Scientist: The target is 3-deoxy-manno-octulosonate cytidylyltransferase from Planctomycetota.

Target sequence: MPVVGIIPARLQSTRLPNKLLLQETGKPLIQHTFEAVQGAEELDEIVVATDSPEIADVCRGFGATVAMTGECANGTERAARAVETLQGSYDLVVNIQGDEPEIDPHGIDLCVRSLQAQTDCVMSTLANPIRTADQVIDPACVKVVCDGSGKALYFSRAPIPHSRDKTPADVLSDNTGQESSPWLQHIGLYAYRREFLLEFINLPASPLERLEQLEQLRVLQAGRAIHVSVVEHAATGIDTPSDYAAFVQRWKTGSDSR

Starting minibinder: VVELELPSPDETPAELAERLERIQLELVELRSELDRSASGSPADVRRQEALDRLRREATRARWAAKAAAASGSGVSPETQENLRRALREYRDAV

Here is the predicted structure of the unmutated complex.
Amino acid sequence: MPVVGIIPARLQSTRLPNKLLLQETGKPLIQHTFEAVQGAEELDEIVVATDSPEIADVCRGFGATVAMTGECANGTERAARAVETLQGSYDLVVNIQGDEPEIDPHGIDLCVRSLQAQTDCVMSTLANPIRTADQVIDPACVKVVCDGSGKALYFSRAPIPHSRDKTPADVLSDNTGQESSPWLQHIGLYAYRREFLLEFINLPASPLERLEQLEQLRVLQAGRAIHVSVVEHAATGIDTPSDYAAFVQRWKTGSDSR
Amino acid sequence: VVELELPSPDETPAELAERLERIQLELVELRSELDRSASGSPADVRRQEALDRLRREATRARWAAKAAAASGSGVSPETQENLRRALREYRDAV
């Protein structure tokens, strides 16, 4: 199955202006993401999808293939529009956020391989075990619950599953030394079947999607299956100036020891 | 069988990138065709693995050639040797 990775990118970002073009490391942030994504073995192509001529010029300057899109409501629509413009026939699409300079390419490969193996799923994504009570209750930390085959039953900003008899802190304390957790944090990396991605952007937003502000709930509410693979760790994306400063420090420390 | 030899002195990184781009989907299609016809024999497994390695090294070489063309540099000798080795391995498995 031919596989394309799409990095949707727009110039504006609210908490960190123009973050994809910040270059305190000597490289634009999006270039760090692009180079990390190149570590994946299951991608046949990587395309930066943007409506910004500035982002397009920067990305072409480091050798990335760029698909120019019009204005899009979100990164998923931008990925779908980009795929429609490509000359290649790709069966699977990986949507990769441009602000993930430390993305693990093994996670990309796992999303692809899982979707290839799970013929009754239209999408594949990742999750990692939650180890702190603060993350369980944090509405910015999305939780996922799965069936026995790894299909998502639901995603919520609420603490799911509910712990009836103990607080999350007590449950996690009792599980000290365990690698698992009753709570899984969703990681925002998706693989799609191409045909489903093109269908999905034309589906109406669902009531659950609007209430939770979670796009993937449109998929579940349409009766389609999402496979979830569990990984031990997830890298932190870049959203705030503090995130970016911490990344720059990690990069400089890693580069100095080389 | 894909004709893929690493460059003459006259082939630029941009020319290499274009050549590798043209064959990219051919390599993926060859893998799919091999899967449909495979019996699971040791010989079929060797062909599948060799083609997967060739597909990966051709993809990496194409990405390196595009970066080199954009920067005005050359493709590293290691990248070229990895591709050449993968091609020899594939040809030997066929």

All structures and binding effects discussed here are computed, not measured.

In the first round, the binder takes Leu25 to Ile, Thr59 to Ser and Lys66 to Ala. What happens?

Colleague: The set is predicted to be very damaging. On helix 2, Ala66 cannot keep the lysine's hydrogen bond to target Thr65. Ser59 gains one to the target's Asp44 backbone, but the binder shifts and its Arg62 loses its own bond to that backbone. Ile25, like the leucine, only grazes the target. The starting design remains the current lead.

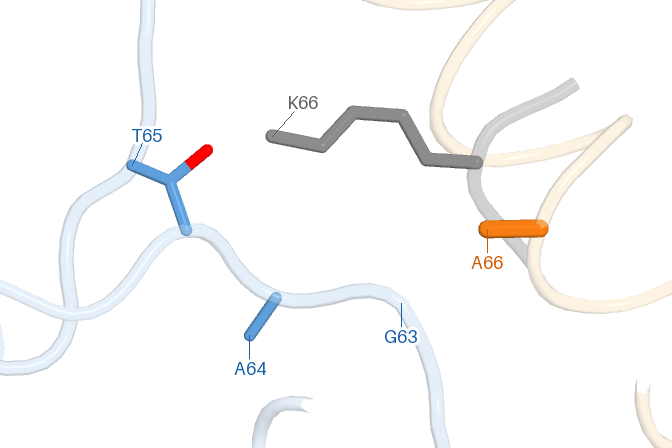
Lys66 to Ala near target Gly63 and Thr65, with the old side chain gray, the new one orange and the target's residues blue. Here and below, any dashes link polar atoms that lie close in one sampled model; some don't hold up in repeat predictions, and the text doesn't count them.

Scientist: What about Gln24 to Ile, Arg56 to His and Lys66 to Arg?

Colleague: That is computed to be strongly unfavorable. Gln24, on helix 1, hydrogen-bonds to the target's Tyr90 and Asp44 backbone, which isoleucine's hydrocarbon side chain cannot do. His56 loses most of the arginine's contact with target Glu41, and the binder shifts. Arg66 preserves the lysine's contacts, so the trouble may lie with the other two.

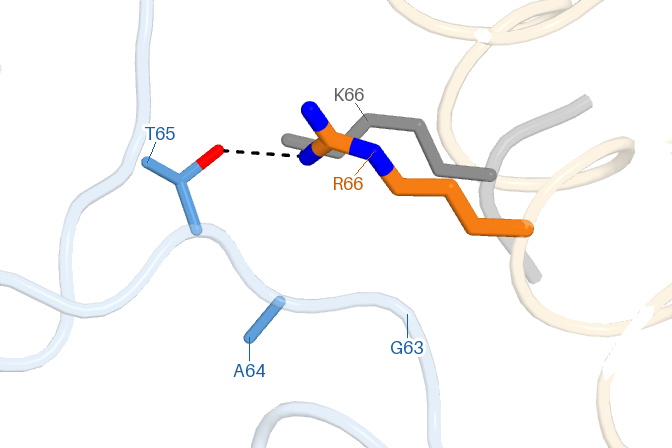
Lys66 to Arg beside target Gly63, Ala64 and Thr65.

Scientist: And Leu25 to Ala, Arg55 to Gln and Ala70 to Glu?

Colleague: This variant is much less likely to bind, by the model, and has no reliable placement. Neutral glutamine cannot replace Arg55's salt bridge to target Asp44, and glutamate puts bulk and charge where Ala70 rests against target Gly61 and Phe62. Either could contribute.

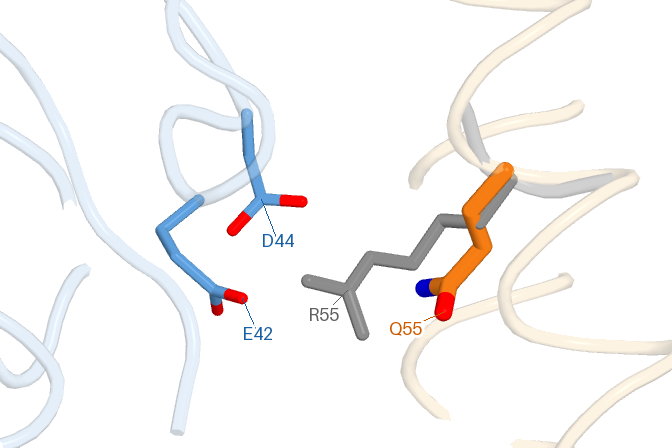
Arg55 to Gln, overlaid on the earlier pose, near target Glu42 and Asp44.

Scientist: How do Val28 to Ala, Arg56 to Phe and Arg62 to Met fare?

Colleague: Together they are expected to enhance affinity, and this becomes the current lead. On helix 2, Arg56 lay against target Glu41 alone, whereas the flat phenylalanine ring covers Gly39, Ala40 and Glu41. That may outweigh two losses: Ala28 has little contact with target Pro2 and Asp44, and Met62 gives up the salt bridge to target Glu45 and the bond to Asp44's backbone.

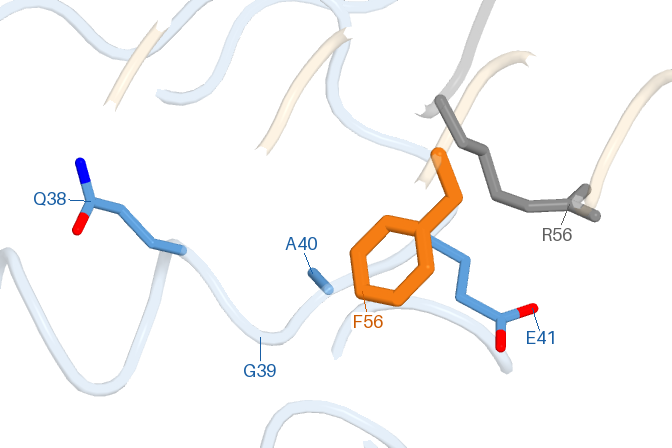
Arg56 to Phe beside target Gly39, Ala40 and Glu41.

Scientist: What comes of Glu21 to Pro, Ser32 to Glu and Phe56 to Leu?

Colleague: They are predicted to be highly damaging, leaving no dependable pose. Glu21 has no lasting target contact, but proline may disturb helix 1. Glutamate replaces a small serine lying against target Pro2, and leucine lacks the ring that covers target Gly39 to Glu41. Their effects cannot be separated.

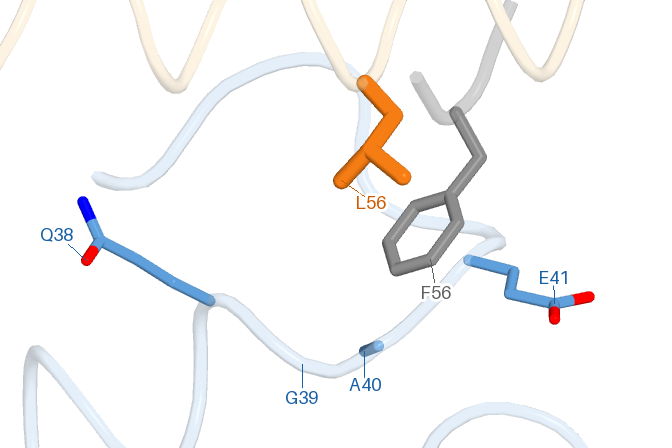
Phe56 to Leu, overlaid on the earlier pose, near target Gly39, Ala40 and Glu41.

Scientist: Suppose we take Ala28 to Pro, Ser32 to Asn and Arg55 to Met?

Colleague: Affinity is expected to fall sharply, and the model cannot place the binder with confidence. Methionine has no charge to pair with target Asp44. Proline could kink helix 1, and asparagine may fit less well than serine against target Pro2.

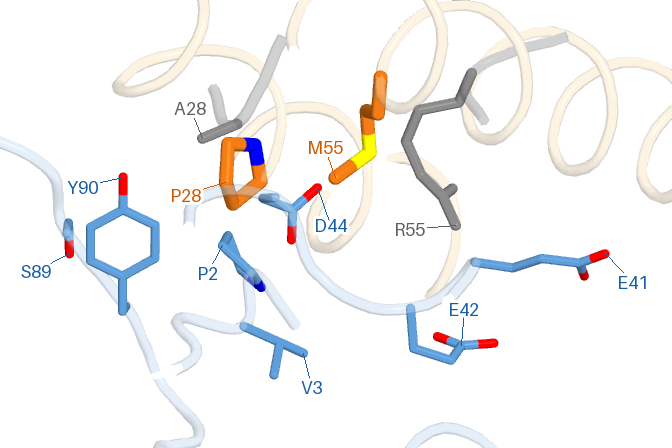
Arg55 to Met and Ala28 to Pro, overlaid on the earlier pose, near target Pro2, Asp44 and Tyr90.

Scientist: And Ala28 to Val alone?

Colleague: That mutation is computed to be favorable and is carried forward. Alanine only brushes target Pro2 and Tyr90, while valine's extra methyl groups settle against both rings, probably filling a hydrophobic gap. The binder's Gln24 also trades a hydrogen bond with target Glu45 for one with Asp44's backbone, and its Trp63 and Lys66 form polar contacts with Glu45.

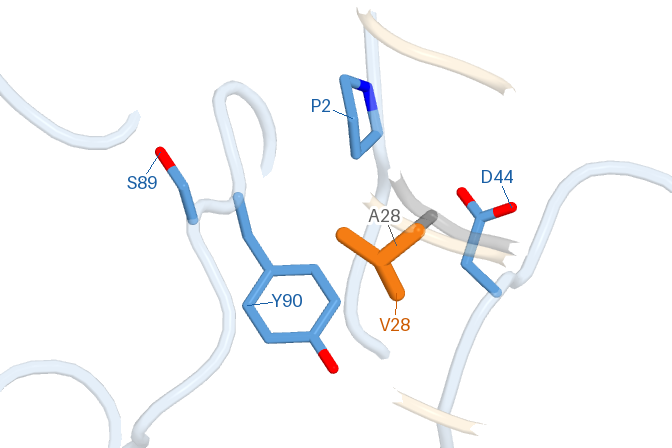
Ala28 to Val beside target Pro2, Asp44 and Tyr90.

Scientist: What does Phe56 to Arg do by itself?

Colleague: It makes the design far less likely to bind, by the model. Contact with target Gly39 and Ala40 disappears, leaving Glu41, and helix 1 loses packing against target Glu45, Gln87 and Tyr90. The ring seems to help seat the whole binder, so Phe56 stays.

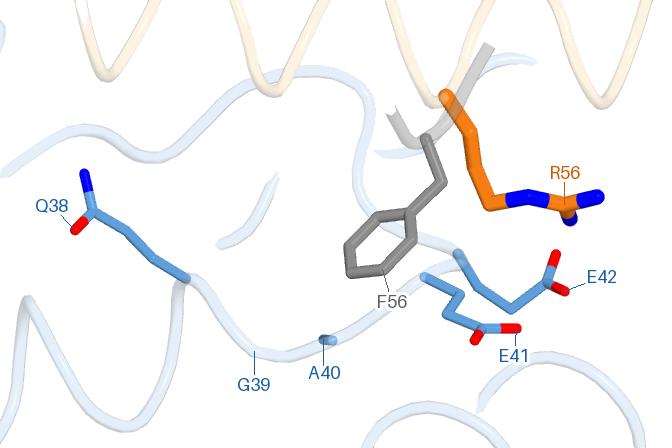
Phe56 to Arg near target Gly39, Ala40 and Glu41.

Scientist: How about Glu3 to Asp?

Colleague: It is predicted to be tolerated, with no real change. This binder loop position keeps its charge and has no stable target contact either way. The current lead retains Glu3.

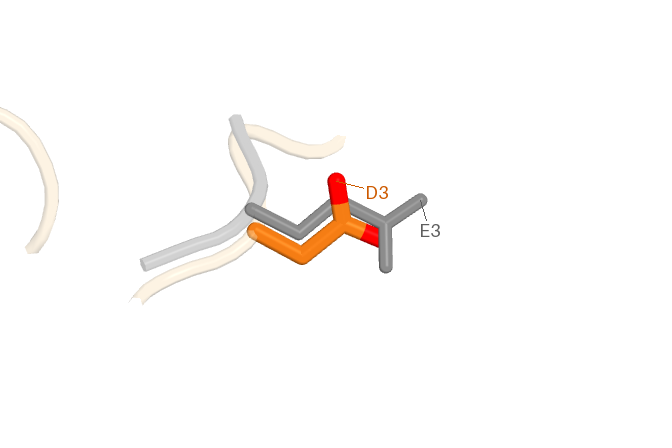
Glu3 to Asp, with no target residue close enough to draw.

Scientist: What about Thr59 to Val, Met62 to Arg and Glu89 to Arg?

Colleague: The combination is predicted to be advantageous and becomes the current lead. Arg62 restores the salt bridge to target Glu45, while the binder's Lys66 leaves that glutamate for a hydrogen bond to target Thr65. Binder Arg31 gains contact with target Pro2. Val59, like threonine, only skims target Leu43 and Asp44, and position 89 on helix 3 stays off the interface. The salt bridge is a plausible cause, but it isn't isolated.

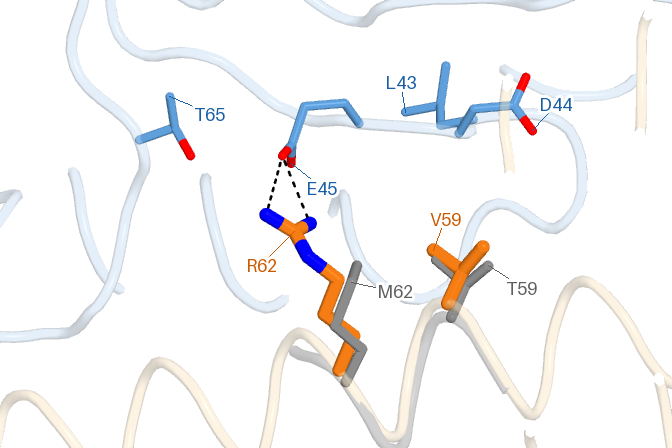
Thr59 to Val and Met62 to Arg near target Leu43, Asp44 and Glu45.

Scientist: And Arg60 to Phe, Lys66 to Glu and Ala67 to Gly?

Colleague: These are computed to be very unfavorable, with no trustworthy pose. Glu66 replaces the hydrogen-bond donor to target Thr65 and brings negative charge toward an acidic surface. Arg60 and Ala67 make only marginal contacts, though glycine could loosen helix 2.

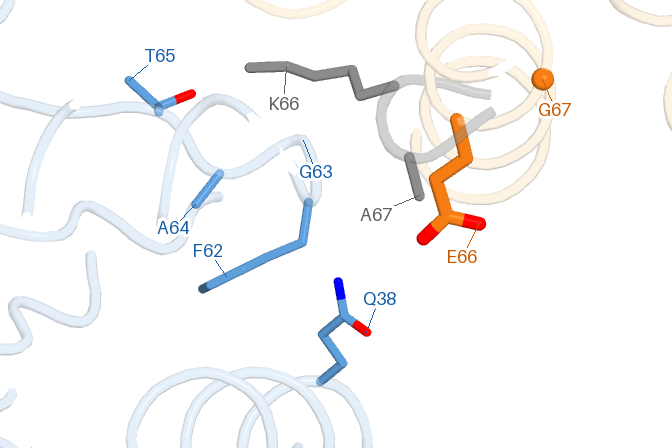
Lys66 to Glu and Ala67 to Gly, overlaid on the earlier pose, near target Phe62, Gly63 and Thr65.

Scientist: What happens with Gln24 to Arg, Glu29 to Arg and Phe56 to Arg?

Colleague: Affinity is expected to stay about level, so the current lead stands. Arg24 keeps the hydrogen bond to target Tyr90 and swaps the target's Asp44 backbone for that of Gln87. Arg29 makes no lasting contact. Arg56 again loses target Gly39 and Ala40, and sits near the like-charged target Arg113. However, binder Val28 gains packing against target Gly88 and Ser89, and binder Arg55 bonds to target Glu41's backbone. These gains, or the extra positive charge, may offset the missing ring.

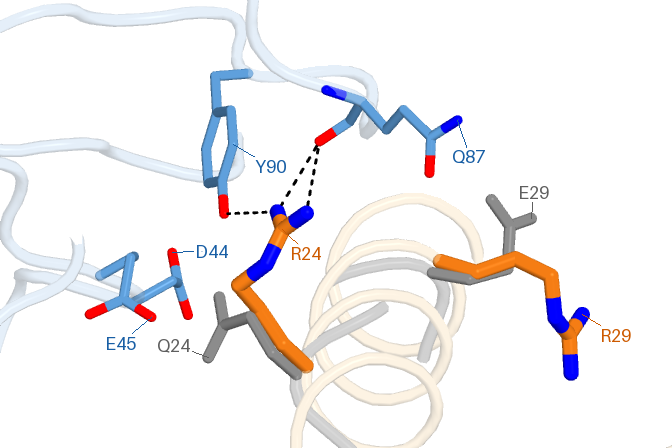
Gln24 to Arg and Glu29 to Arg, with target Glu45, Gln87 and Tyr90.

Scientist: How about Arg60 to Tyr, Arg62 to Gln and Ala67 to Val?

Colleague: By the model, binding becomes much less likely, and the pose is uncertain. Gln62 cannot form the salt bridge to target Glu45, but an earlier lead managed without it. Valine crowding target Phe62 and Gly63, or tyrosine near target Gln38, may also matter.

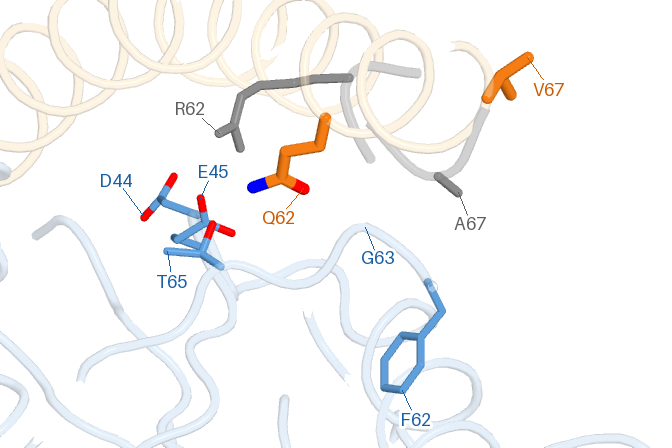
Ala67 to Val and Arg62 to Gln, overlaid on the earlier pose, near target Glu45, Phe62 and Gly63.

Scientist: And Arg31 to Thr, Arg55 to Tyr and Lys66 to Arg?

Colleague: The predicted damage is large, and no convincing pose emerges. Arg31, on helix 1, lies against target Met1 and Pro2 and forms salt bridges with Glu42 and Asp44, the latter shared with binder Arg55. Removing both charges probably leaves this acidic loop without partners. Arg66 is a milder change that previously kept the bond to target Thr65.

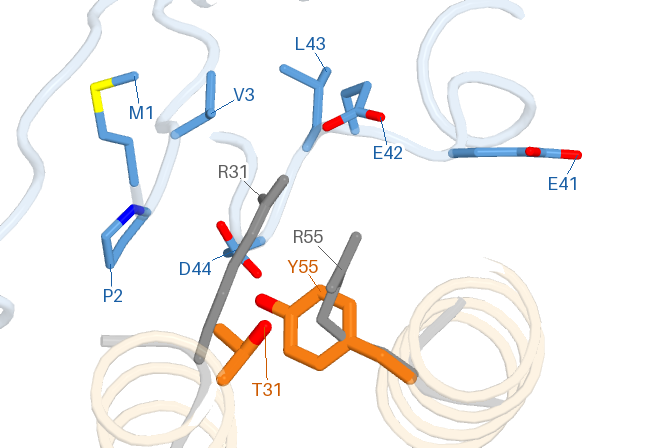
Arg31 to Thr and Arg55 to Tyr, overlaid on the earlier pose, near target Pro2, Glu42 and Asp44.

Scientist: What about Val28 to Leu?

Colleague: It is predicted to be tolerated, without a gain, so valine stays. Leucine keeps target Tyr90 and reaches Asp44 and Gly88, but both it and binder Arg31 lose their packing against target Pro2, apparently an even trade.

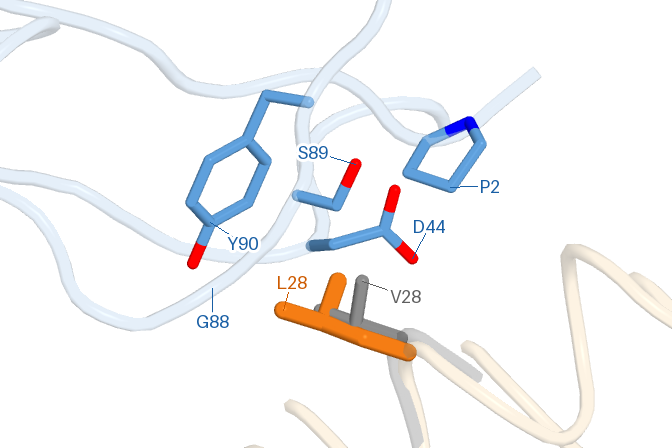
Val28 to Leu among target Pro2, Asp44, Gly88 and Tyr90.

Scientist: Which design is best overall?

Colleague: It is the one differing from the start by Arg56 to Phe, Thr59 to Val and Glu89 to Arg. It is far more likely to bind, by the model, and its predicted interface is confident.

Final sequence: VVELELPSPDETPAELAERLERIQLELVELRSELDRSASGSPADVRRQEALDRLRFEAVRARWAAKAAAASGSGVSPETQENLRRALRRYRDAV

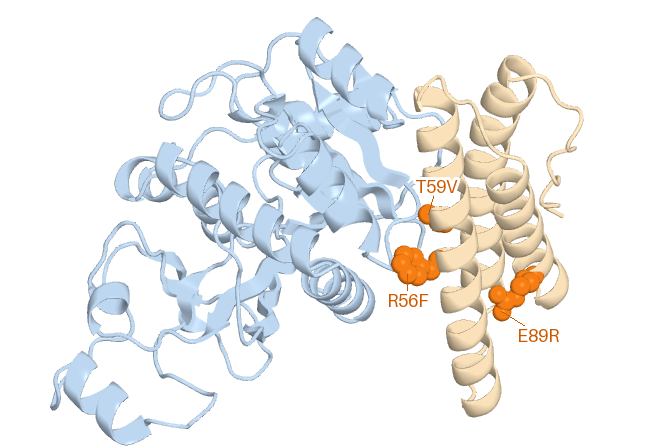
The whole final complex, with the target pale blue, the binder pale orange and side chains that differ from the start as orange spheres.

Scientist: So what does this target want from a binder?

Colleague: The predictions favor positive charge facing the target's Glu42, Asp44 and Glu45, supplied by binder Arg31, Arg55 and Arg62, though Arg62 can be spared. Position 24 suits a hydrogen-bond donor, glutamine or arginine, reaching target Tyr90. Single mutations support valine or leucine at 28 against that tyrosine, and phenylalanine at 56 over target Gly39 to Glu41, although arginine there is tolerated alongside other changes. Binder Trp63, never varied, lies against target Gln38, Glu45 and Ile46, while Lys66 bonds to target Thr65 and Ala70 rests on target Gly61.

The predictions argue against removing the charge at 31 or 55, putting proline or glycine in the contact helices, adding acidic residues at 32, 66 or 70, and placing aromatics at 60. Those warnings come from combined mutations, so each is tentative on its own.